# An antibody against a helix and loop of PurS

The surface covered by this antibody Fv consists mainly of one helix and the loop that follows it, with leucines lying among charged and polar side chains. It belongs to PurS, a subunit of phosphoribosylformylglycinamidine synthase from Synechococcales. All structures and binding effects described here come from computation, not experiment.

Target sequence: MPRYQARVLVHLRPSVLDPAGEATRSAASRLGVQGIERLRIGKAVELELEASDEADARQQVELLSDRLLANPVIENWTLELKLS

Starting antibody: VH: QVQLVESGGGVVRPGRSLRLSCAASGFTFSIFYMNWVRQAPGKGLEWVAYITSDGSRKYYRDSVKGRFTISRDDSKNTLYLQMNSLRTEDTAVYYCARAVYLNPDFANSPDNQGVWGLGTTVTVSS VL: DIVMTQSPLSLSVTPGEPASISCRSSQSLRSISGVTFLDWYLQKPGHSPQLLIYLISDRASGVPDRFSGSGSGTEYTLKISRVEAEDVGVYYCMQTTPKSVTFGQGTKLEIK

Computed backbone of the complex, before any changes:
């Protein structure tokens, strides 16, 4: 079977507070990096899988992301998928 | 009080249609995948369909593809199953079931318990 | 579709003794980067099914540690180290892929 590389970016929904992101934005300003209007911190999950085609690979990673990788209450995710 | 209440079952002849509803309460319906599962008299559990939280992806067991349609209306906290071209082998109790999430940050939450309704009975007979 | 076959279909156990239920899939269950969606449910008499084990071996919230799961490929096992009266009911294995969710036919556990 073909192998695929997937990157799932898991991030807080816009309406959810991100204290770590705000603390980082504050610290960046004190270091002289000013003008950052928004800073949000998330997770990148990188994985490899075998699938029959791209549609199959996408469906497998979507199942994993929906059920396991993201907290459904506060997080969204996006997927970047490519053939290895 | 997390609750799922199914309705719309009945006795119909083969080839007819029924629409099942599942009213959800006590939880944030819009974030959960939802399932229909059925149990024929004296038999085990048989999954029928599921729908993702945003409704963008729907999946069906092969024996109901093209005949059944799962849908959801998050504004009414309601899950639906439209059953067309019913057959005698579709006779069962139909359960609405909330998916369980397995993410480590949510998996042990009290809000992430498996929740099933009590079912609604569909009988298809000549 | 993937067929899940449980054995035994019925099990009678003396309280305090162990029990073991196996589930065999018609083909090797897909692993998504090391993750396999193979779950175990218990349906107690008069109740809806409740999740016991997910992802082969992880216990659901509130499930006693006398329950354990293991397996790979086509063979999966649920073990109860010491059966108690509240463990009676029908046990189902369930596999999930994007296009297919299937249950085993169930194993009825009774107390002798």
């Amino acid at each position: 079977m073909p192998r695929y590389q997937a990157r799932v970016l898991v991030h807080l929904r816009p309406s959810v507070l991100d204290p770590a992101g705000e603390a980082t934005r504050s610290a960046a300003s004190r270091l002289g990096v000013q003008g950052i209007e928004r800073l949000r911190i998330g997770k990148a999950v990188e994985l490899e899988l075998e699938a029959s085609d791209e549609a199959d690979a996408r469906q497998q990673v979507e199942l994993l992301s929906d059920r396991l990788l993201a907290n459904p209450v506060i997080e969204n995710w996006t997927l970047e998928l490519k053939l290895s | 009080q997390v609750q799922l209440v199914e309705s719309g079952g009945g006795v119909v002849r083969p080839g007819r249609s029924l629409r099942l509803s599942c009213a959800a309460s006590g939880f944030t319906f819009s974030i959960f995948y939802m399932n229909w599962v059925r149990q024929a008299p004296g038999k085990g559990l048989e999954w029928v369909a599921y729908i993702t939280s945003d409704g963008s992806r729907k999946y069906y067991r092969d024996s109901v593809k093209g005949r059944f349609t799962i849908s959801r209306d998050d504004s009414k906290n309601t899950l639906y199953l439209q059953m067309n071209s019913l057959r005698t082998e579709d006779t069962a109790v139909y359960y609405c079931a909330r998916a369980v999430y397995l993410n480590p940050d949510f998996a042990n939450s009290p809000d992430n318990q498996g929740v099933w309704g009590l079912g609604t009975t569909v009988t298809v007979s000549s | 579709d993937i067929v899940m076959t449980q054995s035994p279909l019925s099990l009678s156990v003396t309280p305090g003794e162990p029990a073991s239920i196996s589930c065999r899939s018609s083909q090797s269950l897909r692993s998504i980067s090391g993750v396999t969606f193979l779950d175990w449910y218990l349906q107690k008499p008069g109740h809806s099914p409740q999740l016991l084990i997910y992802l082969i071996s992880d216990r659901a919230s509130g499930v006693p540690d006398r329950f354990s799961g293991s397996g790979s490929g086509t063979e999966y096992t649920l073990k109860i180290s010491r059966v108690e009266a509240e463990d009676v009911g029908v046990y189902y294995c369930m596999q999930t892929t994007p296009k297919s969710v299937t249950f085993g036919q169930g194993t009825k556990l009774e107390i002798k």

Residues are numbered sequentially along each chain, not by an antibody scheme. At the start, the light chain lies against target Gln59, Gln60, Leu63 and Leu64. The heavy chain covers target Asp66 and the loop from Ala70 to Val73, and both chains reach target Arg67 and Leu68. Each candidate is built from the best design so far and compared with it.

## CDR-H3 and the edges of the site

With heavy-chain tyrosine 101 to glycine and phenylalanine 106 to tryptophan, the antibody is expected to bind less tightly. In the starting design, heavy-chain Tyr101 rests on target Asp66, Arg67 and Pro72, while heavy-chain Phe106 covers target Pro72 and Val73. The variant cannot be placed reliably. Losing one ring could leave a gap and enlarging the other could crowd the loop, but the effects cannot be separated.

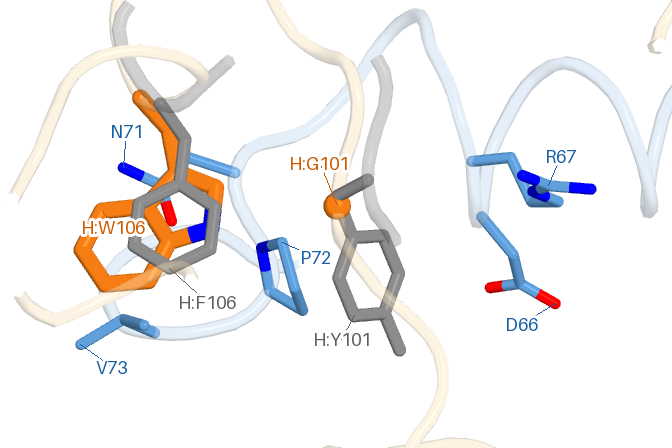
Heavy-chain tyrosine 101 to glycine and phenylalanine 106 to tryptophan, with old side chains gray, new ones orange, and target Asp66, Arg67, Pro72 and Val73 blue. The close-ups each come from a single predicted structure, whose polar contacts are dashed; the text goes by what most predictions agree on, which may be fewer bonds.

The candidate with heavy-chain leucine 102 to phenylalanine and asparagine 103 to glycine looks, in prediction, like a worse binder than the best design so far. Both original residues form backbone-to-backbone hydrogen bonds with target Arg67, and the asparagine also bonds to the backbone of target Leu68 and Leu69. No dependable structure emerges. Glycine removes the amide and adds flexibility, a plausible cost that leaves the phenylalanine's own effect unknown.

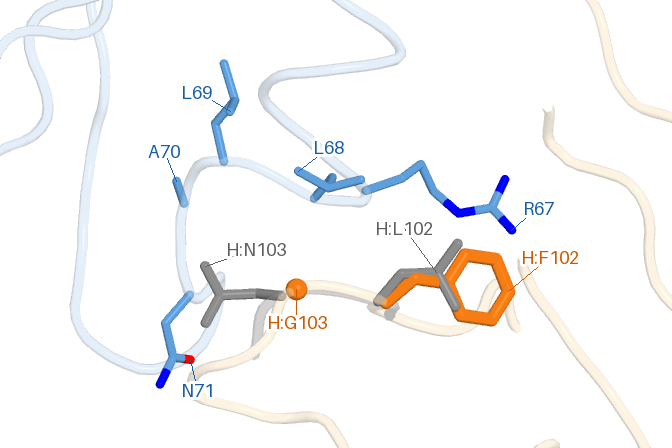
Heavy-chain leucine 102 to phenylalanine and asparagine 103 to glycine, beside target Arg67 through Asn71.

Heavy-chain aspartate 105 to glycine with light-chain arginine 30 to glycine is worth a look, because the pair improves predicted binding. The aspartate only grazes target Lys43 and Asn71, and its replacement grazes just the latter. The arginine gives up a salt bridge to target Asp56 and contact with Gln60. Elsewhere, heavy-chain Arg57 loses its salt bridge to target Asp66 but joins heavy-chain Tyr59 in engaging target Gln59, and heavy-chain Ala99 meets target Arg67. The glycines may let the antibody settle differently, though the contacts do not clearly explain the gain. Both substitutions are carried forward.

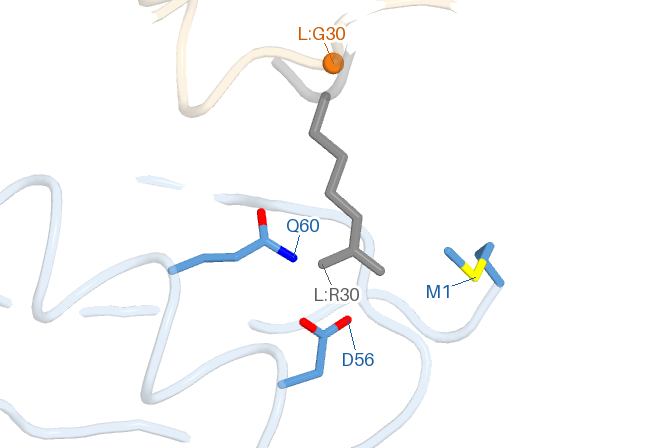
Light-chain arginine 30 to glycine, near target Asp56 and Gln60.

Owing to heavy-chain tyrosine 101 to phenylalanine and asparagine 103 to arginine, the modelled complex weakens. The phenylalanine keeps target Pro72 but loses Asp66 and Arg67. The arginine forms a salt bridge with target Glu75, yet forfeits the asparagine's hydrogen bonds and approaches the positive target Lys43. The new charge pair apparently cannot repay these combined costs.

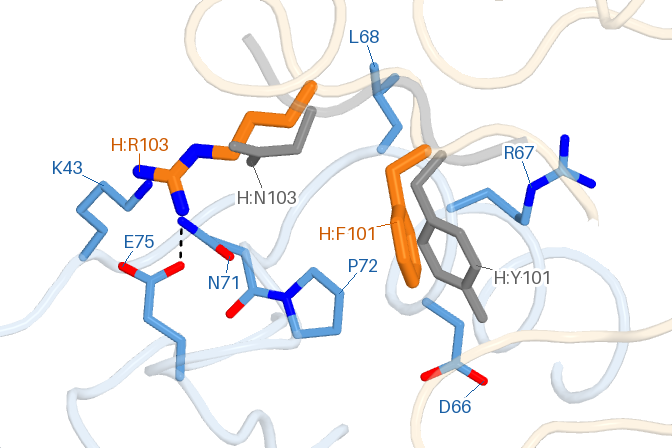
Heavy-chain tyrosine 101 to phenylalanine and asparagine 103 to arginine, with target Lys43, Arg67, Pro72 and Glu75.

## CDR-L1 and the helix leucines

With light-chain isoleucine 32 to serine, binding is expected to loosen. The isoleucine nestles against target Leu47, Gln60 and Leu64, whereas serine touches target Glu50 and hydrogen-bonds to its backbone. That polar contact seems a poor exchange for covering hydrophobic surface.

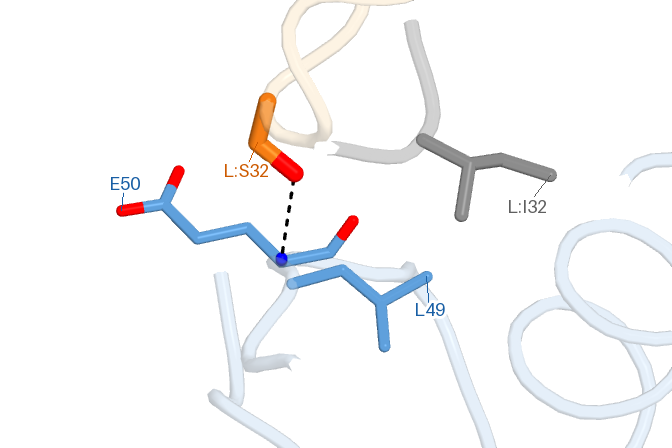
Light-chain isoleucine 32 to serine near target Leu49 and Glu50, with the old binder superimposed on the new pose.

The light-chain phenylalanine 37 to tryptophan variant is predicted to bind about as well as the best design so far. The larger ring keeps target Leu64 and Arg67 and adds Leu63, while light-chain Val35 loses target Leu64. Gains and losses may cancel, and phenylalanine stays.

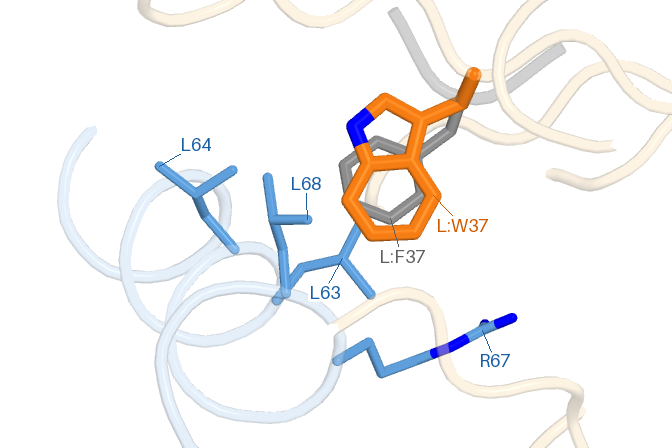
Light-chain phenylalanine 37 to tryptophan, beside target Leu63, Leu64 and Arg67.

Light-chain valine 35 to isoleucine deserves a look, because it hardly moves computed binding. Either side chain lies against target Leu64 and Leu68, so the extra carbon finds no new partner. Valine is retained.

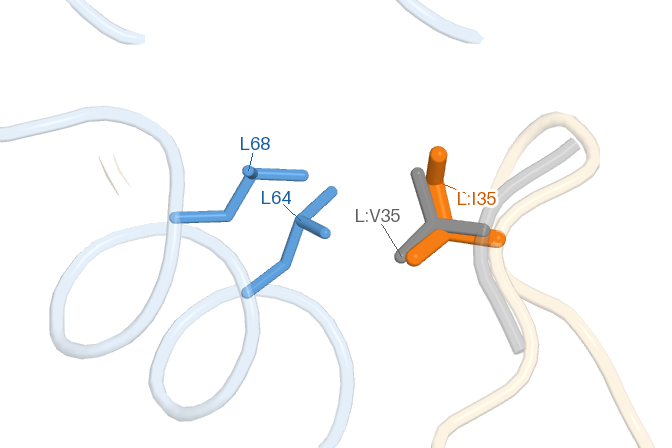
Light-chain valine 35 to isoleucine, with target Leu64 and Leu68.

## Around target Asp66, Arg67 and Pro72

Owing to heavy-chain tyrosine 101 to asparagine and light-chain threonine 96 to arginine, the predicted complex weakens. The asparagine hydrogen-bonds to the backbone of target Asp66 and Ala70 and keeps Pro72, but no longer covers Arg67. The new arginine touches target Leu63, as threonine does, while bringing positive charge near target Arg67. Lost ring packing, repulsion or both could be responsible.

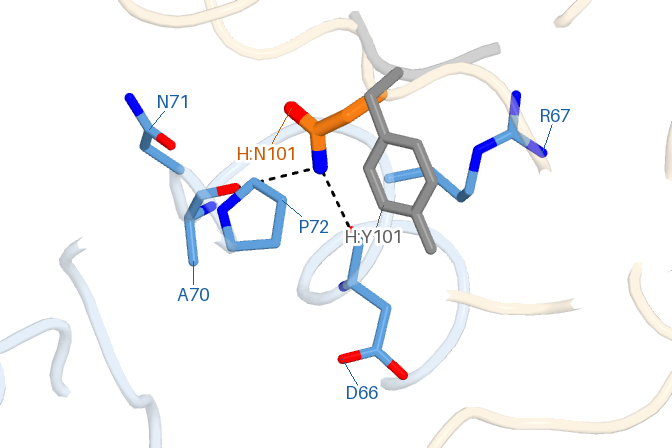
Heavy-chain tyrosine 101 to asparagine, among target Asp66, Arg67, Ala70 and Pro72.

With light-chain phenylalanine 37 to tyrosine, the antibody is expected to bind far less tightly. The phenylalanine sits against target Leu64 and Arg67, and the variant has no trustworthy placement. Since bulkier tryptophan is tolerated, size alone is an unlikely cause. The hydroxyl at the ring's tip may lack room or a hydrogen-bond partner.

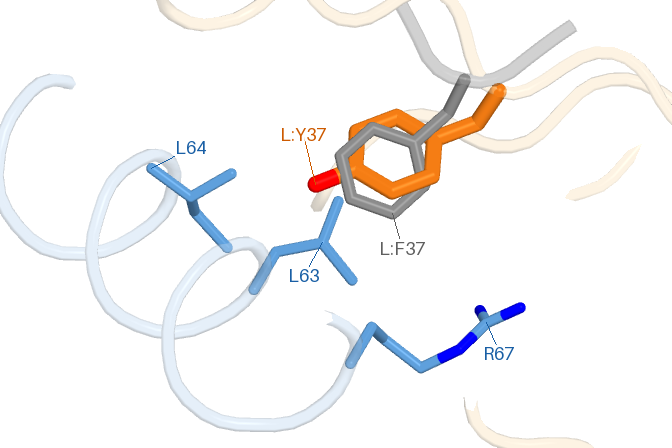
Light-chain phenylalanine 37 to tyrosine, near target Leu63, Leu64 and Arg67.

The candidate with heavy-chain tyrosine 33 to phenylalanine and light-chain valine 35 to glutamate is modelled as a worse binder than the best design so far. The tyrosine hydrogen-bonds to target Asp66, and the valine touches target Leu64 and Leu68. The new contacts are uncertain, but removing that hydroxyl and placing a charge among leucines could each be costly.

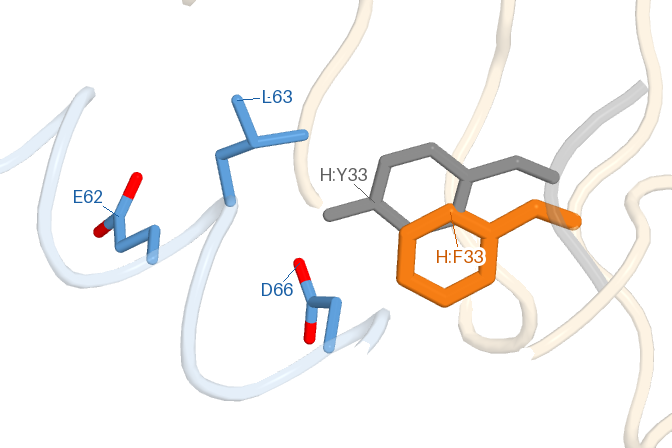
Heavy-chain tyrosine 33 to phenylalanine, with target Glu62, Leu63 and Asp66.

Heavy-chain tyrosine 101 to tryptophan with light-chain phenylalanine 37 to arginine merits a look, because the pair severely impairs predicted binding. Both original rings touch target Arg67. With no reliable structure, one can only suggest that the new arginine repels it or that the tryptophan fits badly.

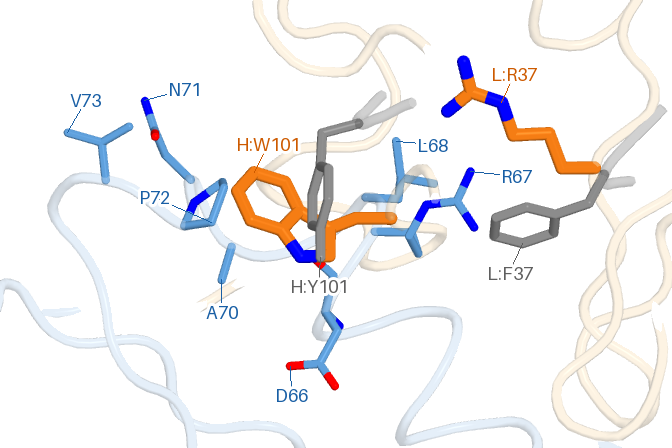
Heavy-chain tyrosine 101 to tryptophan and light-chain phenylalanine 37 to arginine, overlaid on the earlier design's pose near target Asp66, Arg67 and Pro72.

After heavy-chain isoleucine 31 to leucine, the computed complex stays about as strong as before. Isoleucine rests on target Pro72 and Val73, whereas leucine merely brushes them and target Arg13. Close packing here seems to matter little, and the substitution is not kept.

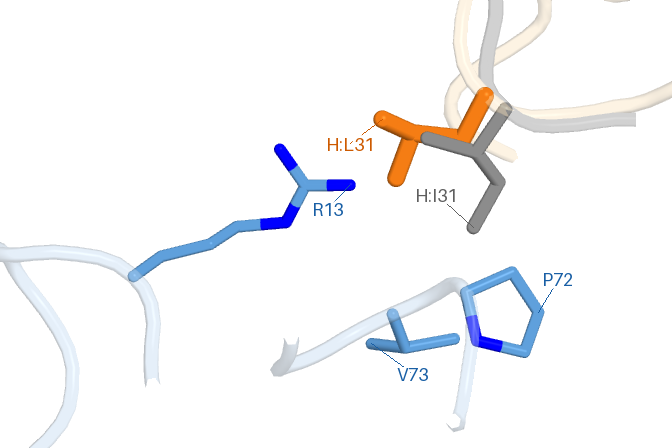
Heavy-chain isoleucine 31 to leucine, near target Arg13, Pro72 and Val73.

With heavy-chain tyrosine 101 to arginine and leucine 102 to methionine, much weaker binding is expected. The tyrosine covers target Asp66, Arg67 and Pro72, and the leucine's backbone bonds to that of target Arg67. The variant's arrangement is unresolved. Replacing a ring with positive charge beside a target arginine is a likely liability, although methionine may contribute.

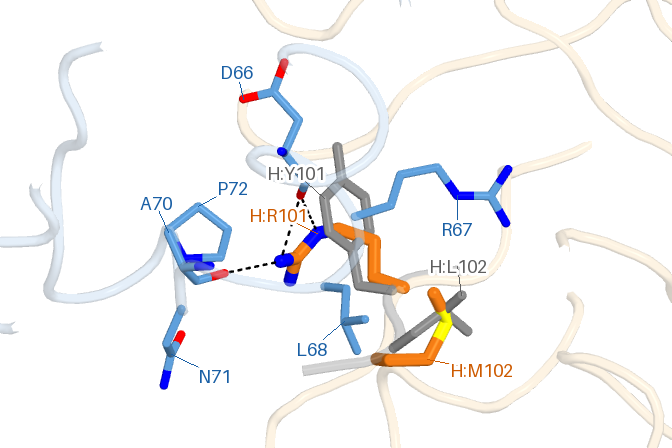
Heavy-chain tyrosine 101 to arginine and leucine 102 to methionine, with target Asp66, Arg67, Leu68 and Pro72.

## Along the helix and its neighbouring strand

The light-chain glycine 34 to valine variant is predicted to be a better binder than the best design so far. Glycine makes no consistent contact, while valine reaches target Leu49 and bonds through its backbone to target Gln60. Light-chain Val35 gains a similar bond, although light-chain Ile32 loses target Gln60 and Leu64. The valine probably adds hydrophobic contact while reseating the loop, and it is carried forward.

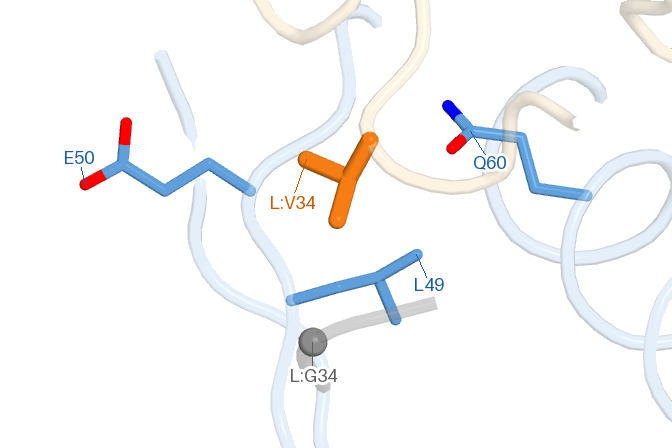
Light-chain glycine 34 to valine near target Leu49, Glu50 and Gln60, with the old binder superimposed on the new pose.

Light-chain valine 34 to histidine is worth a look, because it impairs modelled binding. Histidine loses target Leu49 and only skims Gln60, whose hydrogen bond passes to the backbone of light-chain Ser33. Taken with glycine, this suggests that a compact nonpolar side chain suits the position.

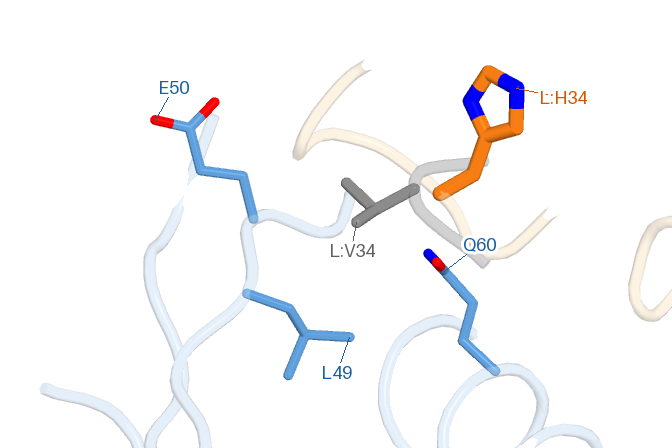
Light-chain valine 34 to histidine, beside target Leu49, Glu50 and Gln60.

Owing to heavy-chain leucine 102 to tyrosine, the predicted complex strengthens greatly. Tyrosine preserves the backbone hydrogen bond to target Arg67 and the contact with Leu68, and now also lies against Arg67. Aromatic rings pair well with arginine's flat, charged group, which may explain the gain. The earlier phenylalanine here came with the loss of heavy-chain Asn103, so it cannot tell us whether the hydroxyl matters. Tyrosine is kept.

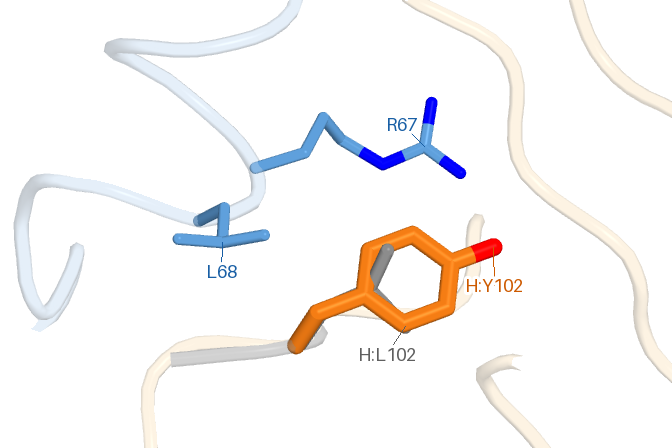
Heavy-chain leucine 102 to tyrosine, with target Arg67 and Leu68.

## The whole interface

The best design overall combines heavy-chain leucine 102 to tyrosine and aspartate 105 to glycine with light-chain arginine 30 to glycine and glycine 34 to valine. It is predicted to bind far better than the start, and its interface is modelled with confidence.

Final antibody: VH: QVQLVESGGGVVRPGRSLRLSCAASGFTFSIFYMNWVRQAPGKGLEWVAYITSDGSRKYYRDSVKGRFTISRDDSKNTLYLQMNSLRTEDTAVYYCARAVYYNPGFANSPDNQGVWGLGTTVTVSS VL: DIVMTQSPLSLSVTPGEPASISCRSSQSLGSISVVTFLDWYLQKPGHSPQLLIYLISDRASGVPDRFSGSGSGTEYTLKISRVEAEDVGVYYCMQTTPKSVTFGQGTKLEIK

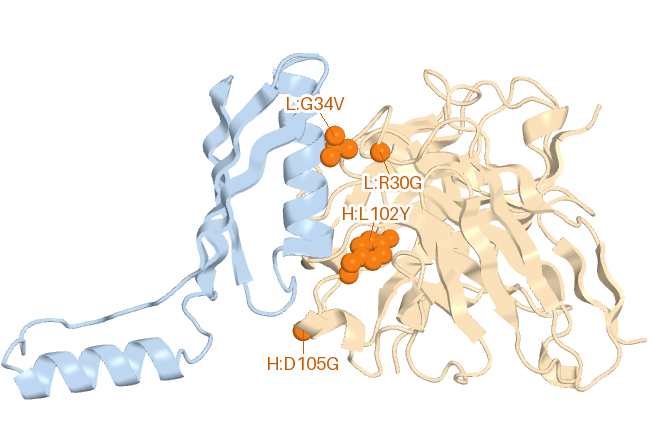
The final complex, with the target pale blue, the antibody pale orange and side chains that differ from the start as orange spheres.

The predictions favor aromatic rings around target Arg67, supplied by heavy-chain Tyr101 and Tyr102 and light-chain Phe37. They also favor keeping the hydrogen bonds from heavy-chain Asn103 to the backbone at the helix end and from heavy-chain Tyr33 to target Asp66. The case for heavy-chain Tyr33, Tyr101 and Asn103 is less direct, because each changes only alongside another substitution.

Over the target's leucines, the predictions favor branched nonpolar side chains at light-chain positions 32, 34 and 35. Conservative hydrophobic swaps are tolerated at light-chain 35 and 37 and heavy-chain 31. The things to avoid are polar replacements at light-chain 32 and 34, tyrosine at light-chain 37 and, more tentatively, charge against the leucines or added positive charge near target Arg67 and Lys43.